A minibinder against a Pseudomonadaceae ATPase

The target is an ATPase from Pseudomonadaceae, possibly just one domain of it. The site is mostly helical, with hydrophobic side chains among charged and polar ones.

Target sequence: MKIERFEDLIDWTRDTHNLLARCMARCSDKHEETRAKWLLVYIADHERALAETIDKIEKHADPKALHTWIYDYLARNPVLRNQACKSYDTMTVEEISLDIFLTHNQVIDLYRSLARRAEIDGARELAEDLLRLEEHETMRLAQQVNRIHEM

The starting binder has 94 residues: MSALEKLLRKFIKIAANPEGMTAEEILEILMRLVKRFIEEGEDSERAKRLYRFLELYERYMDSPEYKERSEEDAMSSLLSFLRWLEDIFFGGDQ

Folding the sequences together gives this model.
């Protein structure tokens, strides 16, 4: 996927979360450790719901914001980290948790860079909304990681 | 506020204004200090869990993905990670 317009980045973001959801659900079936299975199930559901929210935001977004050229605003090509399903079924709770953090942090960095550099008010506002959504959901994941440890 | 939480919050402040330290140097010092909690038995179960995350992040710092980052981006990533750990271990009261 080539990221040239804002809608392309949003599509990439939604697809990234959907890929994670499918991969983690599949790996949860195979994982042998109870806490890791529960974490994978939680993250899979969480990522699927997040992808659905992003899709709804895109469908209702200002077309002018969606069609904004952003290629020059991106710090780096976002495609590399999320092209393959990792073997989460062999990972510990901590390894799974760090991986999901790093994935969300990549998304956050891209939207923060876009929000900082966008010249069109509608595009900046949409980028800020998506940034805040991702930041909030990353915090919710931290809370669930803590709850899994307490179980 | 526990001593372990105070330590983590101090390093969050350091990462936010590093004054010539690299992200790797900050992490190394933090790991050494958290290891002391484990060795002395102070809050040791939580300190062991925290240390495990720090070890995994240190391993991430050896990856090609991390090494392509600028020093500014590497520090920003560490700051975000430490804040996320604060949420895991000391956030979500009740």

All structures and binding outcomes here come from computation, not experiment. Each trial alters the best design so far, called the reference, and is compared with it. Changes always refer to binder residues.

Trial 1. S80N leaves predicted binding about the same. In the binder's fifth helix, Ser80 lies against target Phe101. Asparagine keeps that contact and adds a hydrogen bond to target Asn105, to no evident benefit. The starting design remains the reference.

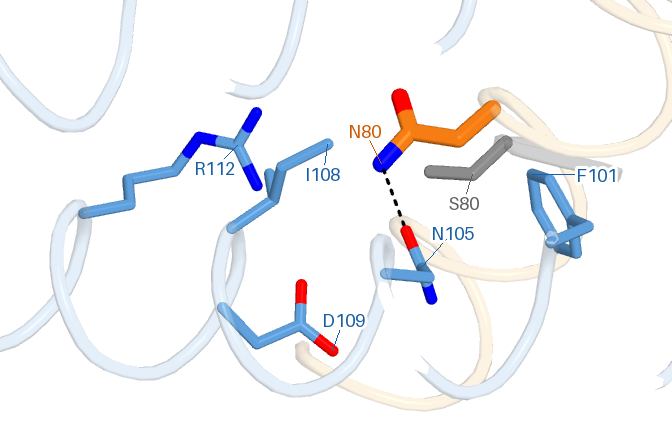
S80N beside target Phe101 and Asn105, with the old side chain gray, the new one orange and target residues blue. The close-ups each come from a single predicted structure, whose polar contacts are dashed; the discussion ignores those that don't recur across predictions.

Trial 2. With F53L/S80P/F81M, predicted binding is far weaker. In the reference, third-helix Phe53 rests on target Glu94 and Ser97, Ser80 on target Phe101, and fifth-helix Phe81 on target Leu98 and Phe101. The variant cannot be placed reliably. Losing aromatic surface and putting proline in a helix could both hurt, but their effects are inseparable here.

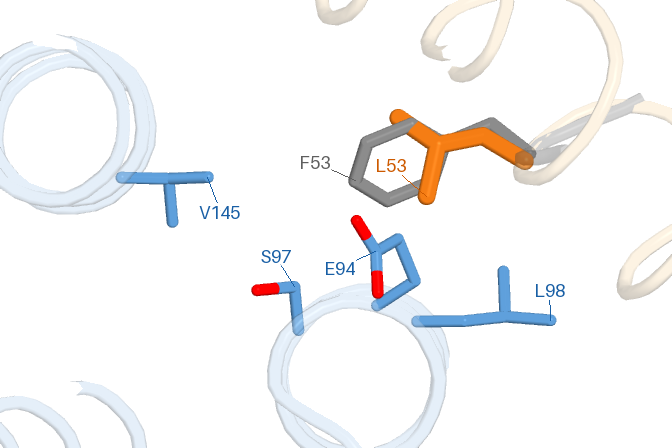
F53L near target Glu94 and Ser97, with the variant laid onto the reference pose.

Trial 3. R59I makes predicted binding far weaker. Arg59, in the third helix, forms a salt bridge with target Glu95, whereas isoleucine finds no lasting partner. The binder shifts, and its Ser80 leaves target Phe101. The charge pair may help position this design.

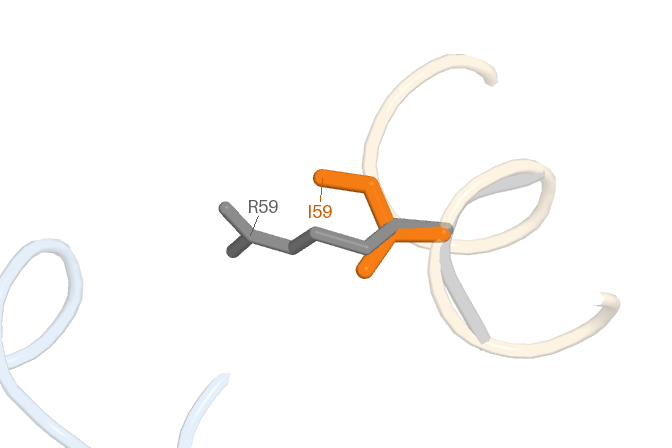
R59I, with the old binder laid onto the new pose and no target residue close enough to draw.

Trial 4. Predicted binding is much weaker for E65D/R69N/W84Q. The reference has salt bridges from fourth-helix Glu65 to target Arg81 and from loop residue Arg69 to target Asp109. Its fifth-helix Trp84 covers target Ser97, Phe101, Thr138 and Ala142 and hydrogen-bonds to the Thr138 backbone. Shortening the acid, neutralizing the base and removing the ring together leave no dependable pose.

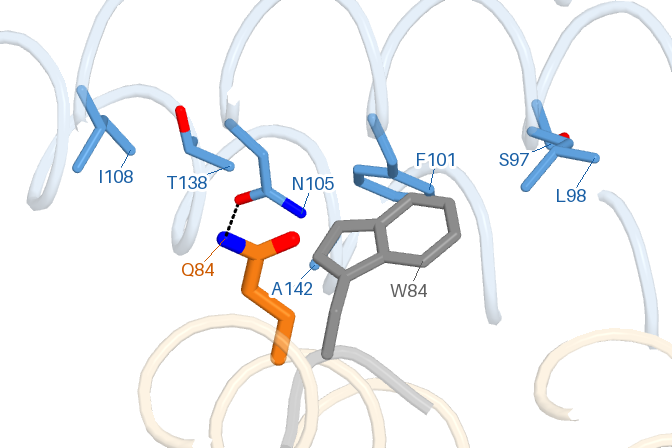
W84Q among target Ser97, Phe101, Thr138 and Ala142.

Trial 5. F81R gives far weaker predicted binding. The phenylalanine sits against target Leu98 and Phe101, and with arginine no convincing complex forms. This hydrophobic patch probably cannot compensate a buried charge.

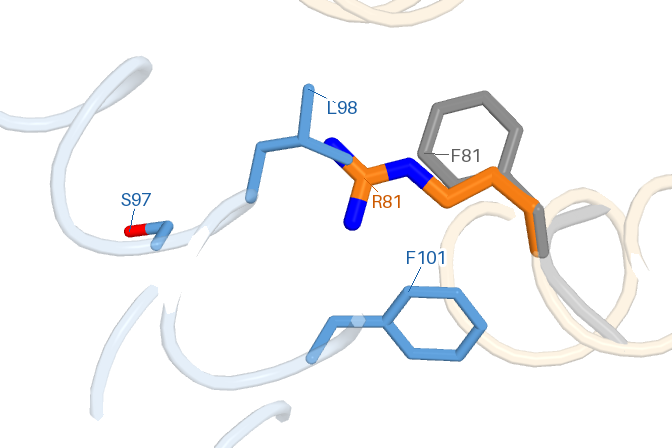
F81R near target Leu98 and Phe101, with the variant laid onto the reference pose.

Trial 6. For S80Y, predicted binding is weaker. Tyrosine retains serine's contact with target Phe101, reaches target Ile108, Thr138 and Met139, and hydrogen-bonds to the backbone of target Glu135. These gains do not explain the decline, though the bulky ring may disturb the fit between helices.

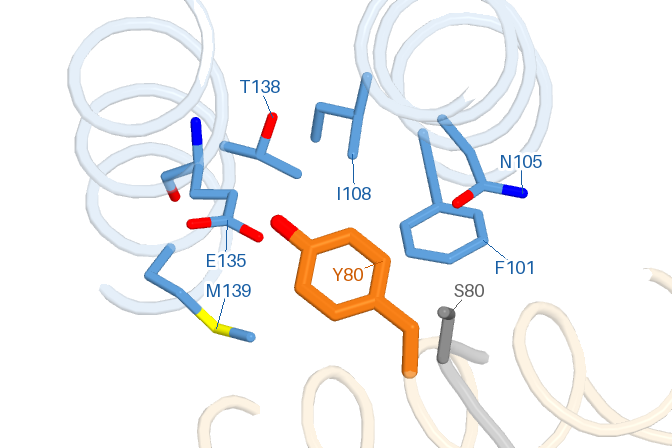
S80Y with target Phe101, Ile108, Glu135, Thr138 and Met139.

Trial 7. L56F leaves predicted binding far weaker. At this third-helix position, both leucine and phenylalanine lie against target Glu94 and Glu95, so the contacts offer no explanation. A rigid ring may simply fit less well.

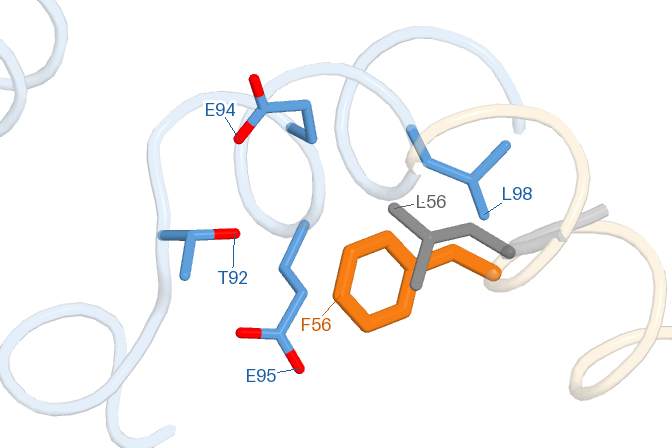
L56F beside target Glu94 and Glu95.

Trial 8. F53Y makes predicted binding stronger. The ring stays on target Glu94 and Ser97, and now also meets and hydrogen-bonds to target His149. The added hydroxyl plausibly supplies a polar partner without sacrificing aromatic packing. Binder Ile88 also gains a backbone hydrogen bond to target Asn146. This variant becomes the reference.

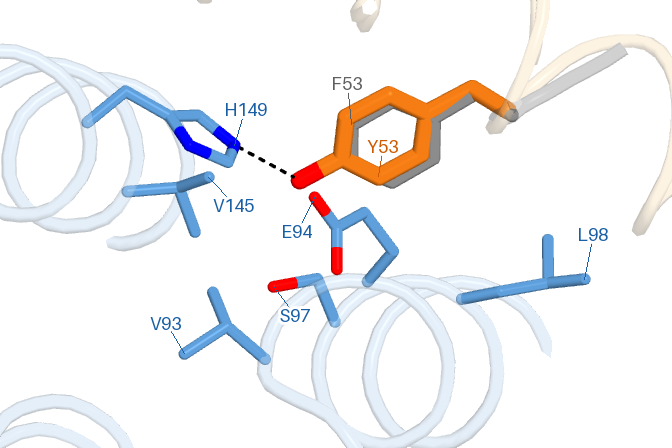
F53Y with target Glu94, Ser97 and His149.

Trial 9. Predicted binding is essentially unchanged by S76R. Fifth-helix Ser76 only grazes target Arg112. Arginine lies against it but brings positive charge near target Arg112 and Arg116, while binder Arg49 gains a salt bridge to target Glu94. Attraction and repulsion may cancel, and the change is not kept.

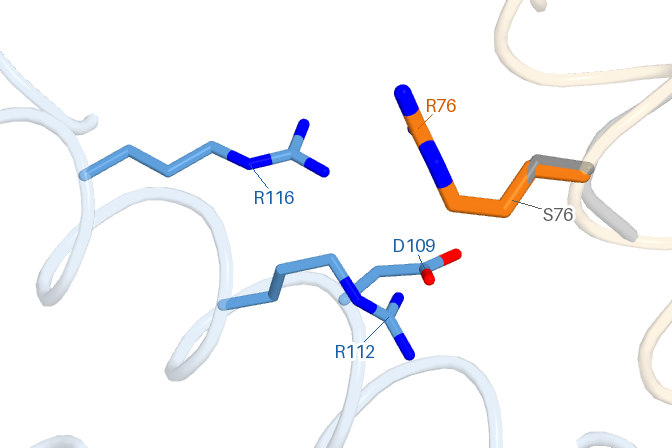
S76R near target Arg112 and Arg116.

Trial 10. S80A makes no appreciable difference to predicted binding. Alanine touches target Phe101 as serine does, suggesting that the hydroxyl is dispensable. The reference keeps serine.

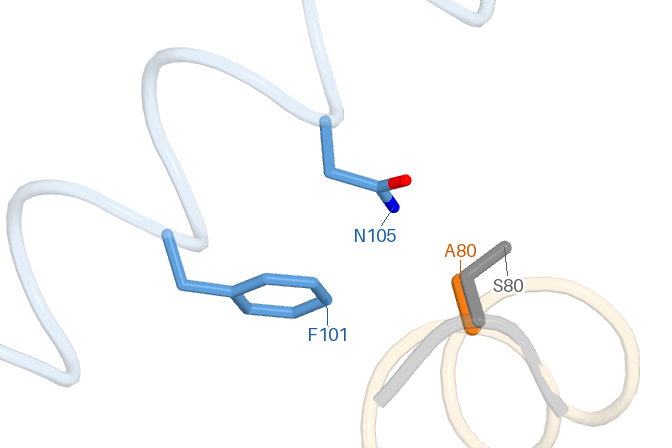
S80A beside target Phe101 and Asn105.

Trial 11. Under R52S/Y53P/S76T, predicted binding becomes far weaker. Third-helix Arg52 normally rests on target Glu94 and pairs with Glu95. In the variant's different pose, binder Ser52 meets target Ile57, Pro53 loses all of tyrosine's contacts, and Thr76 moves from target Arg112 to Met139. Proline may distort the helix, but this trial cannot single it out.

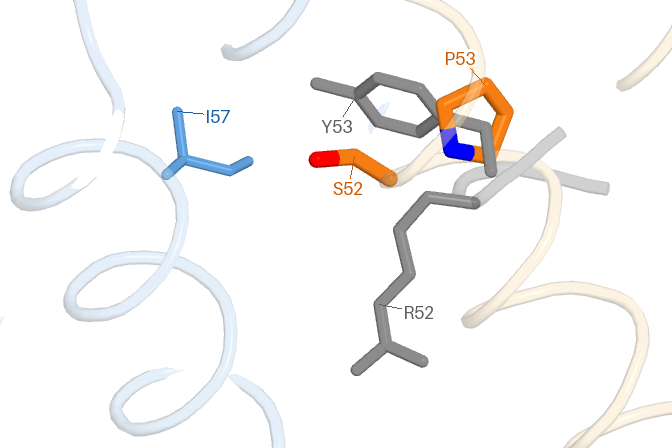
Y53P and R52S with target Ile57, the old binder laid onto the new pose.

Trial 12. I88Y yields much weaker predicted binding. In the fifth helix, tyrosine preserves isoleucine's contacts with target Ala142 and Val145 and its backbone hydrogen bond to Asn146, and also presses on Asn146. Despite new polar contacts elsewhere, binder Tyr53 loses target His149 and binder Ser80 loses target Phe101. The larger side chain probably displaces these contacts.

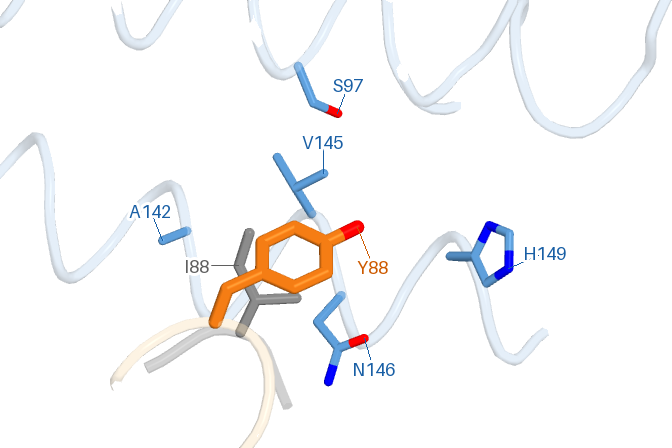
I88Y near target Ala142, Val145, Asn146 and His149.

Trial 13. Predicted binding is weaker with L56Q. Glutamine still lies against target Glu94 and Glu95, while binder Arg52 switches its salt bridge from Glu95 to Glu94. The contacts say little about why. Since phenylalanine also fares poorly, leucine's shape may matter along with its nonpolar character.

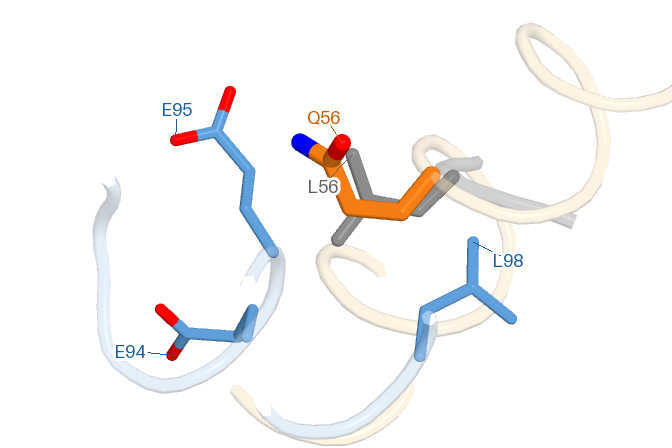
L56Q beside target Glu94, Glu95 and Leu98.

Trial 14. Y57L/E65K/F89W produces far weaker predicted binding. Binder positions 57 and 89, in the third and fifth helices, only skim the target before and after, near Leu98 and Asn146 respectively. Lys65 loses glutamate's salt bridge to target Arg81 and hydrogen bond to target Gln106. Binder Ser80 also leaves target Phe101, and Ile88 loses its backbone hydrogen bond. Charge reversal is a plausible cause, though it is not tested alone.

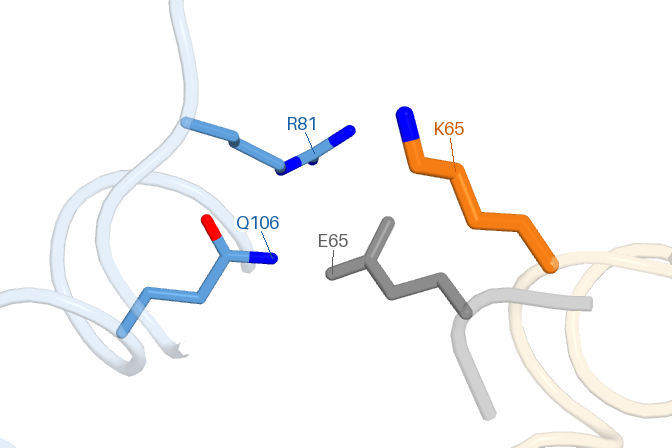
E65K near target Arg81 and Gln106.

Trial 15. With W84F/D87V/I88V, all in the fifth helix, predicted binding is stronger. Phe84 keeps target Phe101, Thr138 and Ala142 but gives up Ser97 and tryptophan's hydrogen bond. Asp87 hardly reaches target Met139 and Ala142, whereas valine settles against Ala142 and Gln143. Val88 retains isoleucine's contacts, and binder Ser77 gains a hydrogen bond to target Asn105. Compact nonpolar side chains may seat the helix better. The credit belongs to the set, which carries forward as the new reference.

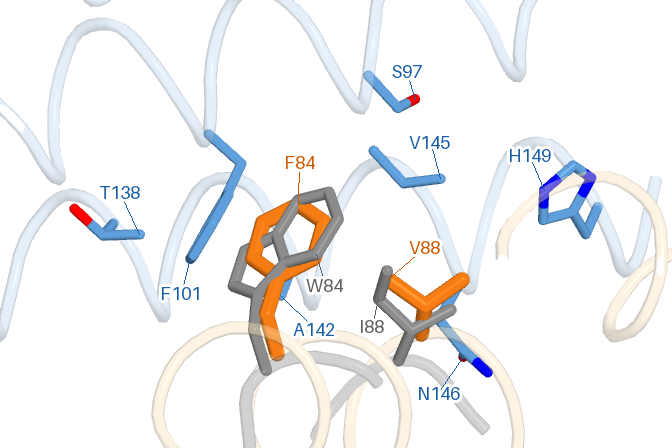
W84F and I88V with target Phe101, Thr138, Ala142, Val145 and Asn146.

Trial 16. E68R/S77N/Q94F leaves predicted binding about level. Fourth-helix Glu68 pairs with target Arg81, while arginine merely brushes target Pro78. Binder Asn77 keeps serine's hydrogen bond to target Asn105. At the binder's tail, Gln94 has no steady partner, but phenylalanine lies on target His136, Met139, Arg140 and Gln143. New packing may offset the lost salt bridge, and the reference stands.

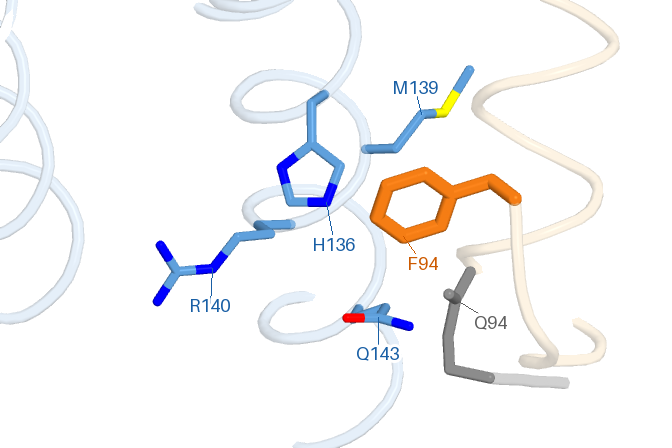
Q94F with target His136, Met139, Arg140 and Gln143, the old binder laid onto the new pose.

Trial 17. Y60M/S76E/F89W makes predicted binding far weaker. Third-helix Met60 touches target Leu102 as tyrosine does, and Glu76 turns serine's marginal contact into salt bridges with target Arg112 and Arg116. Trp89 rests on target His149, while binder Arg49 no longer packs there. Tryptophan may crowd that spot, but it is never tested alone, and the contacts leave so large a loss unexplained.

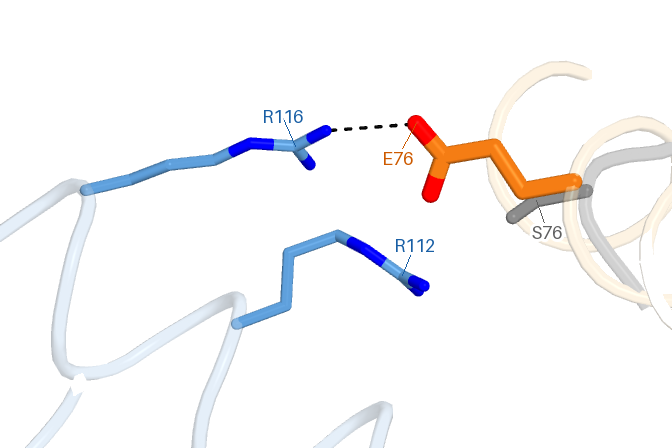
S76E near target Arg112 and Arg116.

The best design is that of trial 15, carrying F53Y/W84F/D87V/I88V. Its predicted binding is far stronger than the starting design's, and its interface is modelled with confidence.

Final sequence: MSALEKLLRKFIKIAANPEGMTAEEILEILMRLVKRFIEEGEDSERAKRLYRYLELYERYMDSPEYKERSEEDAMSSLLSFLRFLEVVFFGGDQ

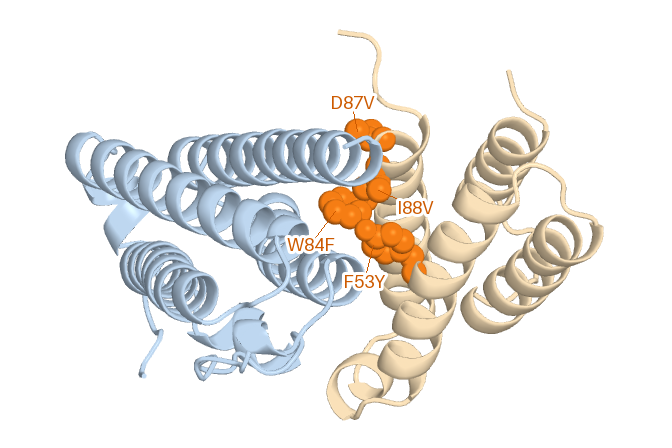
The final complex, with the target pale blue, the binder pale orange and side chains that differ from the start as orange spheres.

Against this target, the predictions favor a close-fitting hydrophobic core: binder Phe81 on target Leu98 and Phe101, and Phe84 on target Phe101, Thr138 and Ala142. Valines at binder positions 87 and 88, supported only jointly with Phe84, extend it to target Gln143 and Val145. Binder position 53 favors tyrosine, which reaches target His149, position 56 favors leucine, and position 80 accepts serine, alanine or asparagine.

Around this core, the favored design places binder Arg49 and Arg52 opposite target Glu94 and Glu95, binder Glu65 and Glu68 near target Arg81, and binder Arg69 opposite target Asp109, although none is tested alone. Binder Arg59 is worth retaining despite its absence from the final contacts.

The predictions argue against arginine at binder position 81, isoleucine at 59, phenylalanine or glutamine at 56, and tyrosine at 80 or 88. Helical prolines and charge reversal at 65 are suspect on combined evidence only. Added contacts alone do not ensure stronger predicted binding.